Q: The target is hydrogenase maturation factor HypA from Phycisphaerae: MHELAIAQQLVELAGEHARRAGARRVTRLNCRIGALRRLESDLMSSAFEIARAGTACEEAELVVECVPIRARCPICAQVFAVADWNWRCPDCAVEGEPLPGGDELELISIDADNELTPGAAEHES

The starting nanobody is: DVQLVESGGGLVQPGGSLRLSCAASGDNVIFNSMGWYRQAPGKQRELVATITYDGYEKYADSVKGRFTISRDNAKNTVYLQMNSLRPEDTAVYYCNAIQEGYDGVPIKYWGQGTLVTVSS

Computed backbone of the complex, before any changes:
């Protein structure tokens, strides 16, 4: 459900950008998604397949850069990535202070082409 | 509609030269950046050179001093002059053009690729 809503938003946004630029087919969506969003990769893939159907993104690949949660140790000042929700500094074992970021939901770019095939009249709707 | 068409690839001996061209066809579109990438078999696509609309050039370290990128903004065409070619330059070369979108989301267009083979 959460993954489907996000996939629908990304597909709509990519389609709108393609339409405004005069591109007819999106081939790739390049996104940054923060780890704080807790998206399941299998669910995200399934949601994207559902969301892209019947759109300019129907044949598109979704490429996601995962943006990690980062924290700073209050003892040694080390900046570390929070993996598996473990907020402990790897050296000091104290809880780190959160740094900005990790909640990104960004369409960074799209890849597109304009496959214009003046084909048979049957393809018009 | 934007379509990128590369030309100029081929077979050349080491130390030789080739000039690649890529023309963008379709509506009058301004590309903020045009460039060349290459992909050898079994490797990821890598940057070779880019050039901005106002003429700022960037090169991969492996081609500096041997390759020269240029563009003709009136024709929406980018060129790659490749000199002192080496066997390691063998790859499929892809043209790339980047259009700035209305909300600042870039749109990247790719050509179909042209093969460059450097072999004795």
């Amino acid at each position: 459900m959460h993954e489907l809503a996000i996939a629908q938003q990304l597909v709509e946004l990519a389609g709108e950008h393609a339409r405004r630029a005069g591109a007819r087919r999106v081939t790739r969506l390049n996104c940054r998604i923060g780890a704080l969003r807790r998206l399941e990769s299998d669910l995200m893939s399934s949601a994207f397949e559902i969301a892209r159907a019947g759109t300019a993104c129907e044949e598109a690949e979704l490429v996601v850069e995962c943006v990690p949660i980062r924290a700073r140790c209050p003892i040694c000042a080390q900046v570390f990535a929070v993996a598996d929700w473990n907020w402990r500094c790897p050296d000091c074992a104290v809880e780190g202070e959160p740094l900005p970021g990790g909640d990104e939901l960004e369409l960074i770019s799209i890849d597109a082409d304009n496959e214009l095939t003046p084909g048979a009249a049957e393809h018009e709707s | 509609d934007v379509q990128l068409v590369e030309s100029g690839g081929g077979l050349v001996q080491p130390g030789g030269s080739l000039r690649l061209s890529c023309a963008a066809s379709g509506d009058n579109v301004i590309f903020n950046s045009m460039g060349w990438y290459r992909q050898a078999p079994g490797k990821q696509r890598e940057l070779v050179a880019t050039i901005t609309y106002d003429g700022y050039e960037k090169y991969a370290d492996s081609v500096k001093g041997r390759f020269t990128i240029s563009r003709d903004n009136a024709k929406n065409t980018v060129y790659l002059q490749m000199n002192s070619l080496r066997p390691e330059d063998t790859a499929v070369y892809y043209c790339n053009a980047i259009q700035e979108g209305y909300d600042g989301v870039p749109i990247k267009y790719w050509g179909q690729g042209t093969l460059v083979t450097v072999s004795s």

A: All structures and binding effects here are computed rather than measured, so they may be mistaken.

Q: Numbering each chain sequentially, the first step is T52S/K108H in the binder. What happens?

A: Thr52, in CDR2, has no steady target contact. Lys108, in CDR3, forms backbone hydrogen bonds with the target's Ile110 and Ala112 and rests against Asp111. The pair leaves predicted binding about the same, so the starting design remains the current lead. His108 keeps those contacts, probably because they depend mostly on the backbone. Ser52 still has no steady partner, and binder Gln112 gains a hydrogen bond to target Glu115.

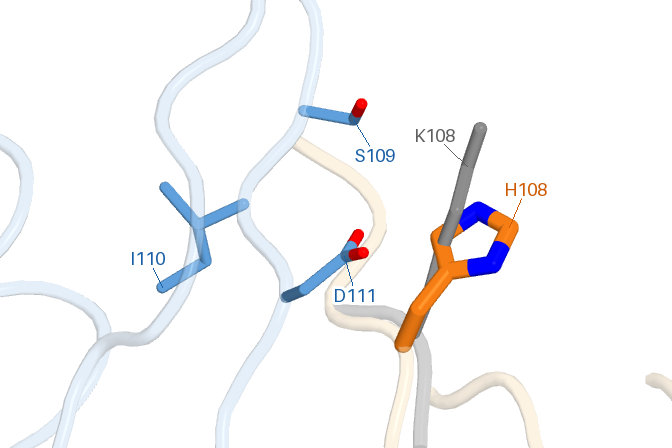
K108H is shown with the old side chain in gray, the new in orange, and target Ser109, Ile110 and Asp111 in blue. Only one of the repeated predictions is pictured each time, with dashes for its possible hydrogen bonds; a bond that most other predictions lack is treated as absent in the text.

Q: What does I107P do?

A: Ile107, in CDR3, lies against target Ile110. The swap is predicted to weaken binding. No reliable pose emerges, but proline lacks a backbone NH and restricts the chain's shape, which may disturb the backbone pairing on either side.

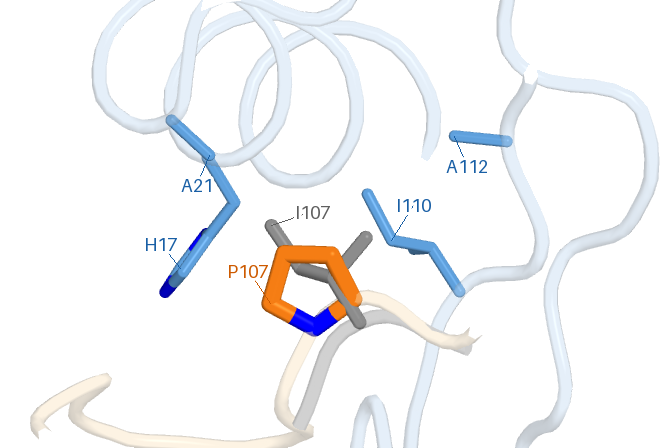
I107P is overlaid on the earlier pose, with target His17, Ala21, Ile110 and Ala112.

Q: And Y109T?

A: Tyr109, also in CDR3, touches target Ala112. This variant is inferior by the score. Its placement is uncertain, so one can only infer that a short, polar threonine covers this nonpolar spot poorly.

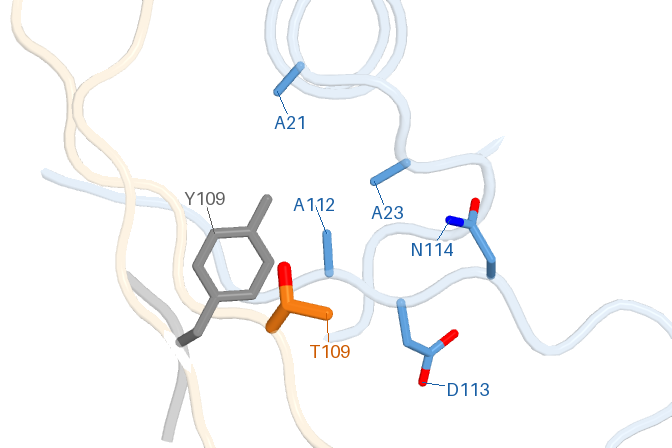
Y109T appears with target Ala21, Ala23 and Ala112.

Q: How about Y109M at the same position?

A: Replacing the tyrosine on target Ala112 with methionine is predicted to strengthen binding greatly, and this becomes the current lead. Met109 reaches target Ala23 as well as Ala112. Binder Val2 gains a backbone hydrogen bond with target Gly22, while binder Gln99 touches target Ala21 and hydrogen-bonds to its backbone. A flexible, nonpolar chain probably fits between the alanines and lets its neighbors settle closer.

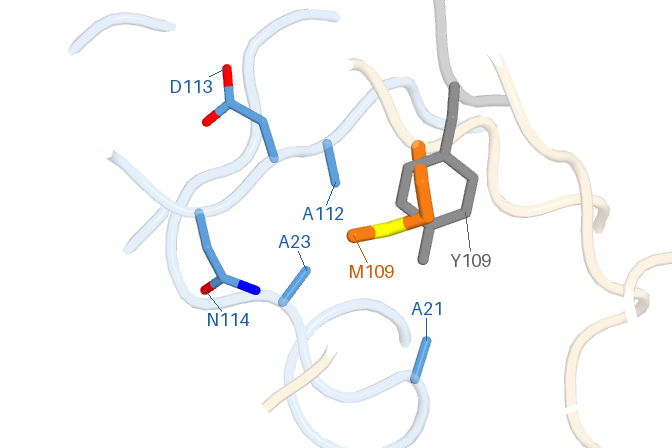
Y109M is drawn beside target Ala21, Ala23 and Ala112.

Q: With Met109 in place, what comes of Y102D/K108F?

A: Tyr102, in CDR3, lies along the target's helix at Glu16, His17 and Arg20, while Lys108 pairs with the target's strand. The result is inferior by the score, and neither swap is kept. Asp102 only grazes Arg20, whereas Phe108 retains the strand contacts and adds target Ser109. Losing the ring's contact with the helix may be the cost, though the two effects cannot be separated.

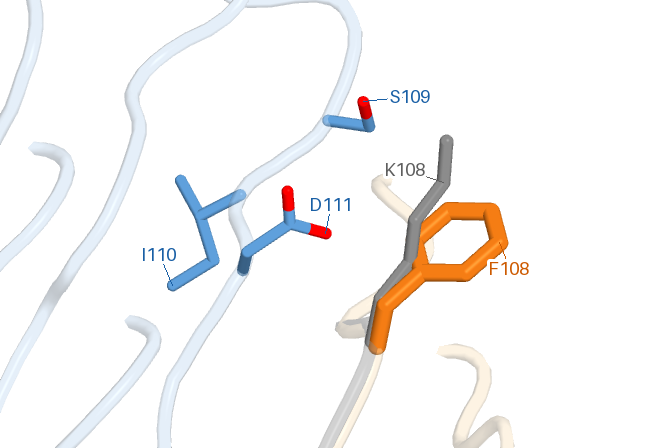
K108F is shown with target Ser109, Ile110 and Asp111.

Q: What about I107E?

A: In the current lead, Ile107 sits among target His17, Ala21 and Ile110, where helix meets strand. Glutamate is predicted to weaken binding sharply, and the variant has no dependable pose. Burying a charge in this largely nonpolar site is a likely penalty.

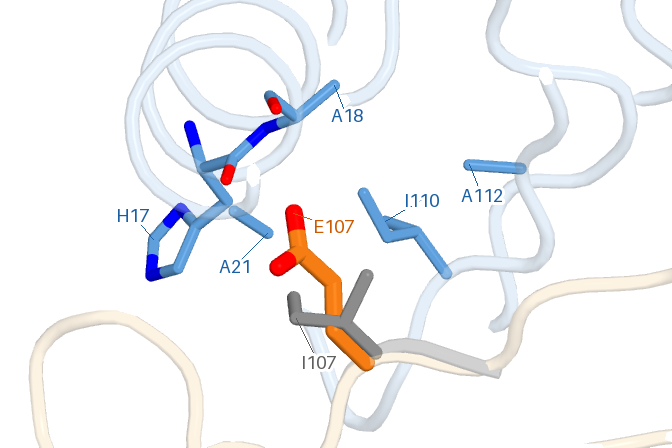
I107E is laid onto the earlier pose, with target His17, Ala21 and Ile110.

Q: How does M109F fare?

A: Met109 spans target Ala23 and Ala112. By the score, phenylalanine is inferior. It touches both alanines too, but binder Gln99 loses its hydrogen bond and packing with target Ala21. The rigid ring may hold nearby residues away from the target, suggesting that being nonpolar is not enough.

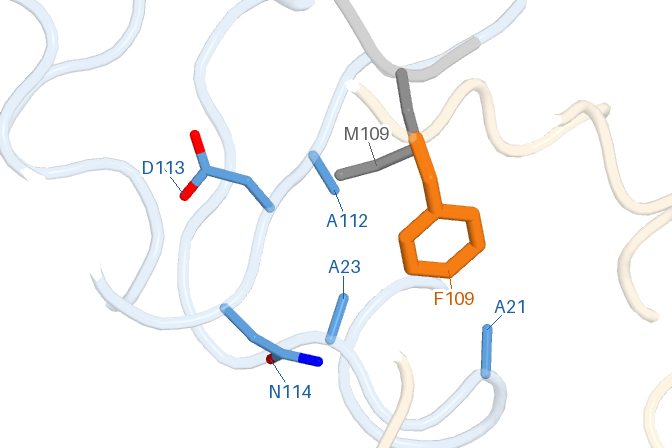
M109F appears beside target Ala21, Ala23 and Ala112.

Q: What happens with I107V?

A: Ile107 contacts target His17, Ala21 and Ile110. Valine is predicted to strengthen binding, so it joins Met109 in the current lead. Val107 touches the same residues, and the contacts do not explain the gain. Possibly a branched, nonpolar side chain one carbon smaller fits more comfortably.

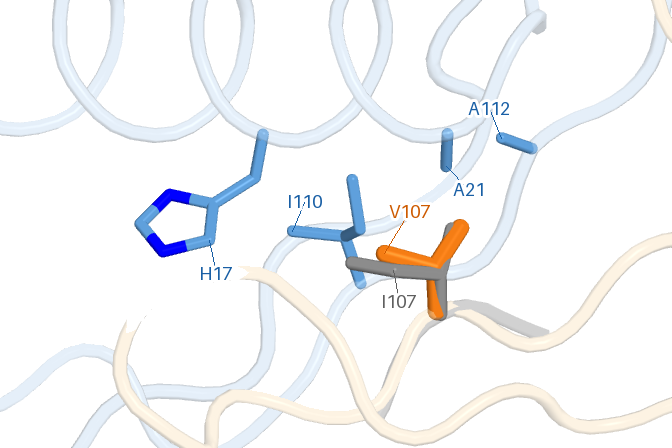
I107V is drawn among target His17, Ala21, Ile110 and Ala112.

Q: From that design, what does M109I give?

A: Met109 still rests on target Ala23 and Ala112. The swap is inferior by the score. Ile109 merely brushes target Ala21 and Ala112, and binder Gln99 loses its hydrogen bond to Ala21. Isoleucine branches near the backbone and probably lacks methionine's reach.

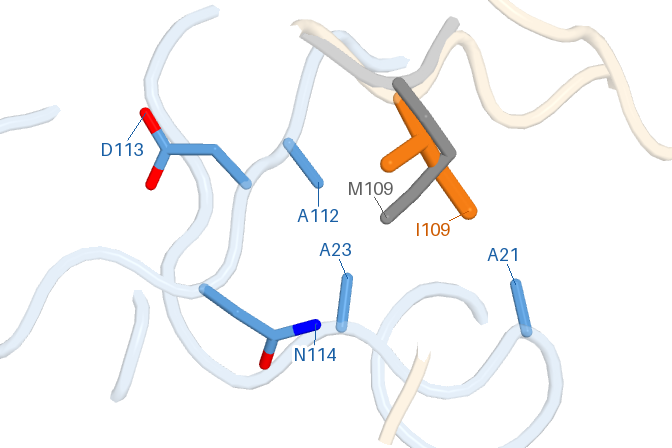
M109I is shown near target Ala21, Ala23 and Ala112.

Q: The next step is V105E/P106V. How does it compare?

A: In CDR3, Val105 touches target His17, Leu107 and Ser109, while Pro106 meets target Ser109 and pairs its backbone with Ile110. Together the swaps are predicted to weaken binding and are dropped. Val106 preserves proline's contacts. Glu105 keeps His17 and forms a salt bridge with target Arg20, but leaves Leu107 and Ser109. Binder Asp103 also bridges to Arg20, binder Tyr102 loses that arginine, and binder Gln3 meets target Asn114. The new charge pairs apparently do not repay the lost packing, although neither swap is tested alone.

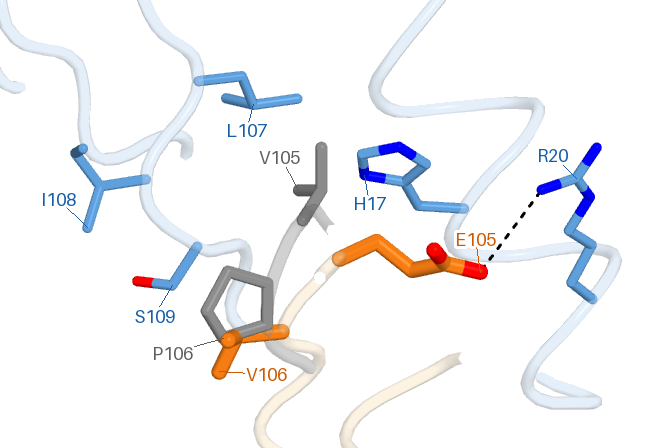
V105E/P106V appears with target His17, Arg20, Leu107, Ile108 and Ser109.

Q: And Y102G?

A: Tyr102 leans on target Arg20 in the current lead. Glycine is inferior by the score. It makes no lasting target contact, although binder Asp103 gains a salt bridge with Arg20. The ring's packing against arginine seems to matter, and glycine may also loosen the loop.

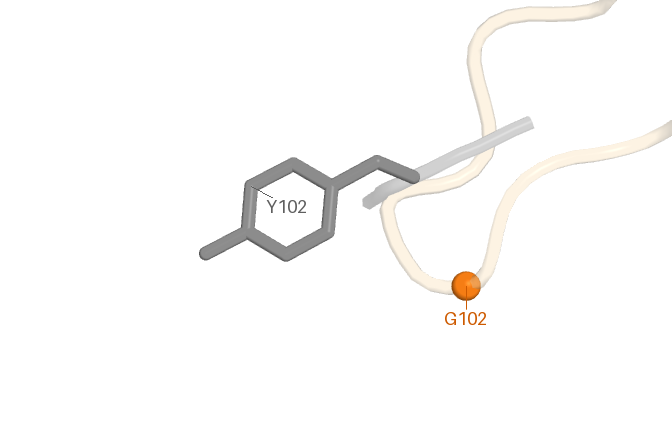
Y102G is shown with the old binder laid onto the new pose.

Q: What follows from Y102P/K108N?

A: Tyr102 rests on target Arg20, and Lys108 pairs with target Ile110 and Ala112 while touching Asp111. Binding is predicted to weaken. Pro102 hardly reaches Arg20. Asn108 keeps lysine's contacts and adds hydrogen bonds to Asp111 and the Ile110 backbone, but binder Trp110 loses its own bond to Asp111. Binder Asp103 again bridges to Arg20. The missing ring is a plausible cause, consistent with the other swaps at 102, though Asn108 may contribute.

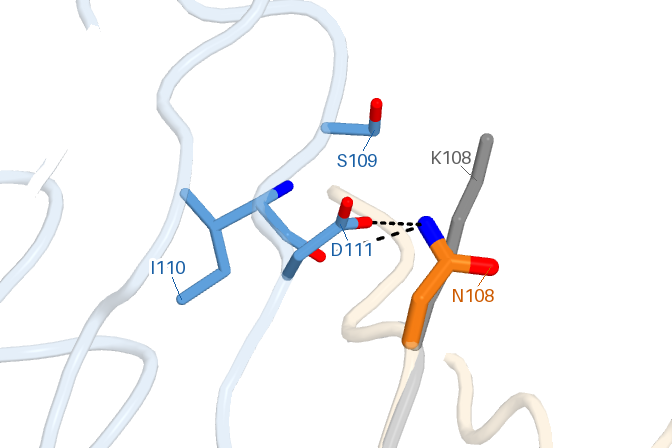
K108N is drawn with target Ser109, Ile110 and Asp111.

Q: What does M109H change?

A: It replaces the methionine lying across target Ala23 and Ala112, and the variant is inferior by the score. His109 touches target Ala21 instead. Binder Gln99 loses its hydrogen bond to Ala21, and binder Val107 parts from target His17. A polar ring probably suits the alanines poorly and shifts the loop.

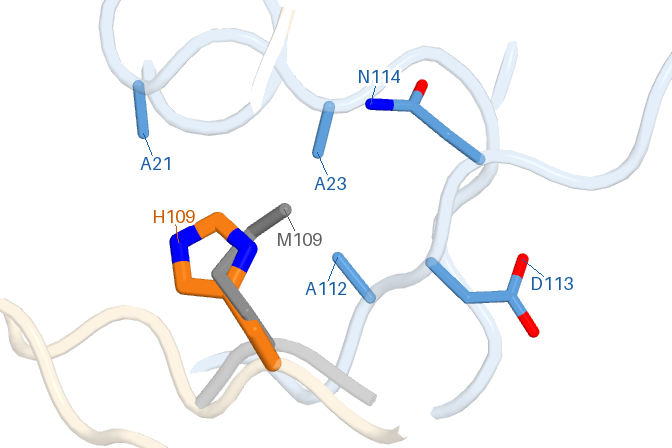
M109H appears near target Ala21, Ala23 and Ala112.

Q: And M109Y?

A: This puts the starting tyrosine in place of the methionine on target Ala23 and Ala112, now alongside Val107. It is far inferior by the score. Tyr109 touches Ala23 and hydrogen-bonds to the backbone of target Ala21, but leaves Ala112. Binder Gln99 loses its bond to Ala21, and binder Val107 loses target His17. As with the other rings, its shape seems to unsettle the neighbors.

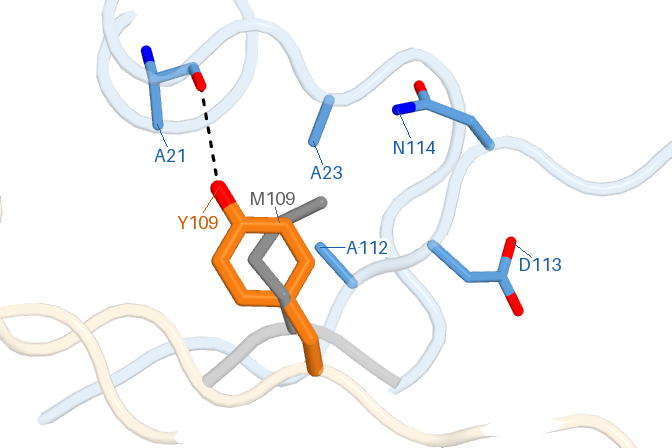
M109Y is shown beside target Ala21, Ala23 and Ala112.

Q: How does Q99Y/P106I turn out?

A: Gln99, in CDR3, touches target Ala21 and bonds to its backbone, while Pro106 contacts target Ser109 and pairs with Ile110. The combination is predicted to strengthen binding and becomes the current lead. Tyr99 gives up the hydrogen bond but lies against both Arg20 and Ala21 of the target. Ile106 keeps proline's contacts and adds a backbone hydrogen bond with target Ile108, plausibly through the NH that proline lacks. Binder Val29, in CDR1, now meets Ala21, while binder Val105 loses Ser109. Broader helix coverage and longer strand pairing could both help, so neither swap gets sole credit.

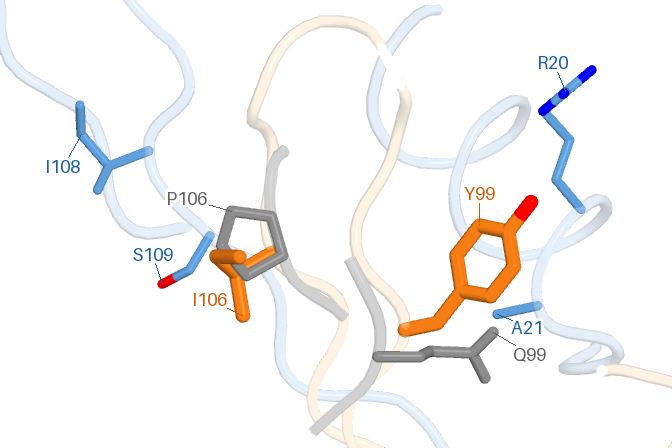
Q99Y/P106I is drawn with target Arg20, Ala21, Ile108 and Ser109.

Q: Which design is best overall?

A: The one carrying Q99Y/P106I/I107V/Y109M, which is far superior to the start by the score and has a confidently predicted interface. Its sequence is: DVQLVESGGGLVQPGGSLRLSCAASGDNVIFNSMGWYRQAPGKQRELVATITYDGYEKYADSVKGRFTISRDNAKNTVYLQMNSLRPEDTAVYYCNAIYEGYDGVIVKMWGQGTLVTVSS

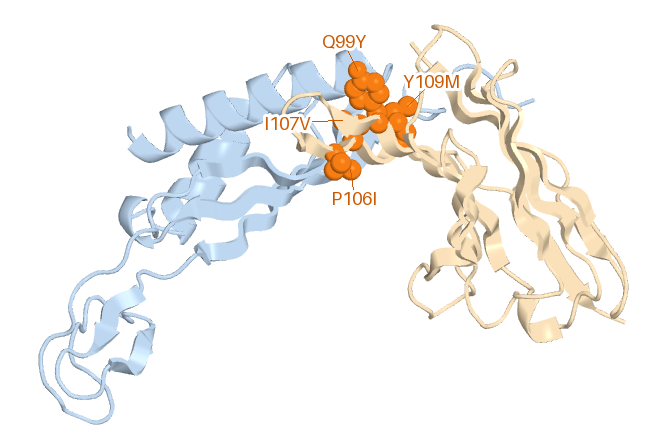
The whole final complex shows the target in pale blue, the binder in pale orange, and side chains that differ from the start as orange spheres.

Q: What does this target want from a binder?

A: The predictions favor a binder whose residues 106, 108 and 110 pair through their backbones with the target's strand from Ile108 to Ala112. Between them, they favor a small, branched, nonpolar valine at 107, facing target His17, Ala21 and Ile110, and a flexible methionine at 109, spanning target Ala23 and Ala112.

Against the helix, the preferred design places Tyr99 and Tyr102 on target Arg20 and a nonpolar Val105 by His17, though Tyr99 is supported only together with Ile106. The binder's framework adds contacts that no swap tests, including Asp1 with target Arg24 and Trp110 with target Asp111.

The predictions disfavor proline or glutamate at binder position 107, rings or short branched side chains at 109, and removing the ring at 102. Extra salt bridges or hydrogen bonds generally bring no predicted gain here when close packing is lost in exchange.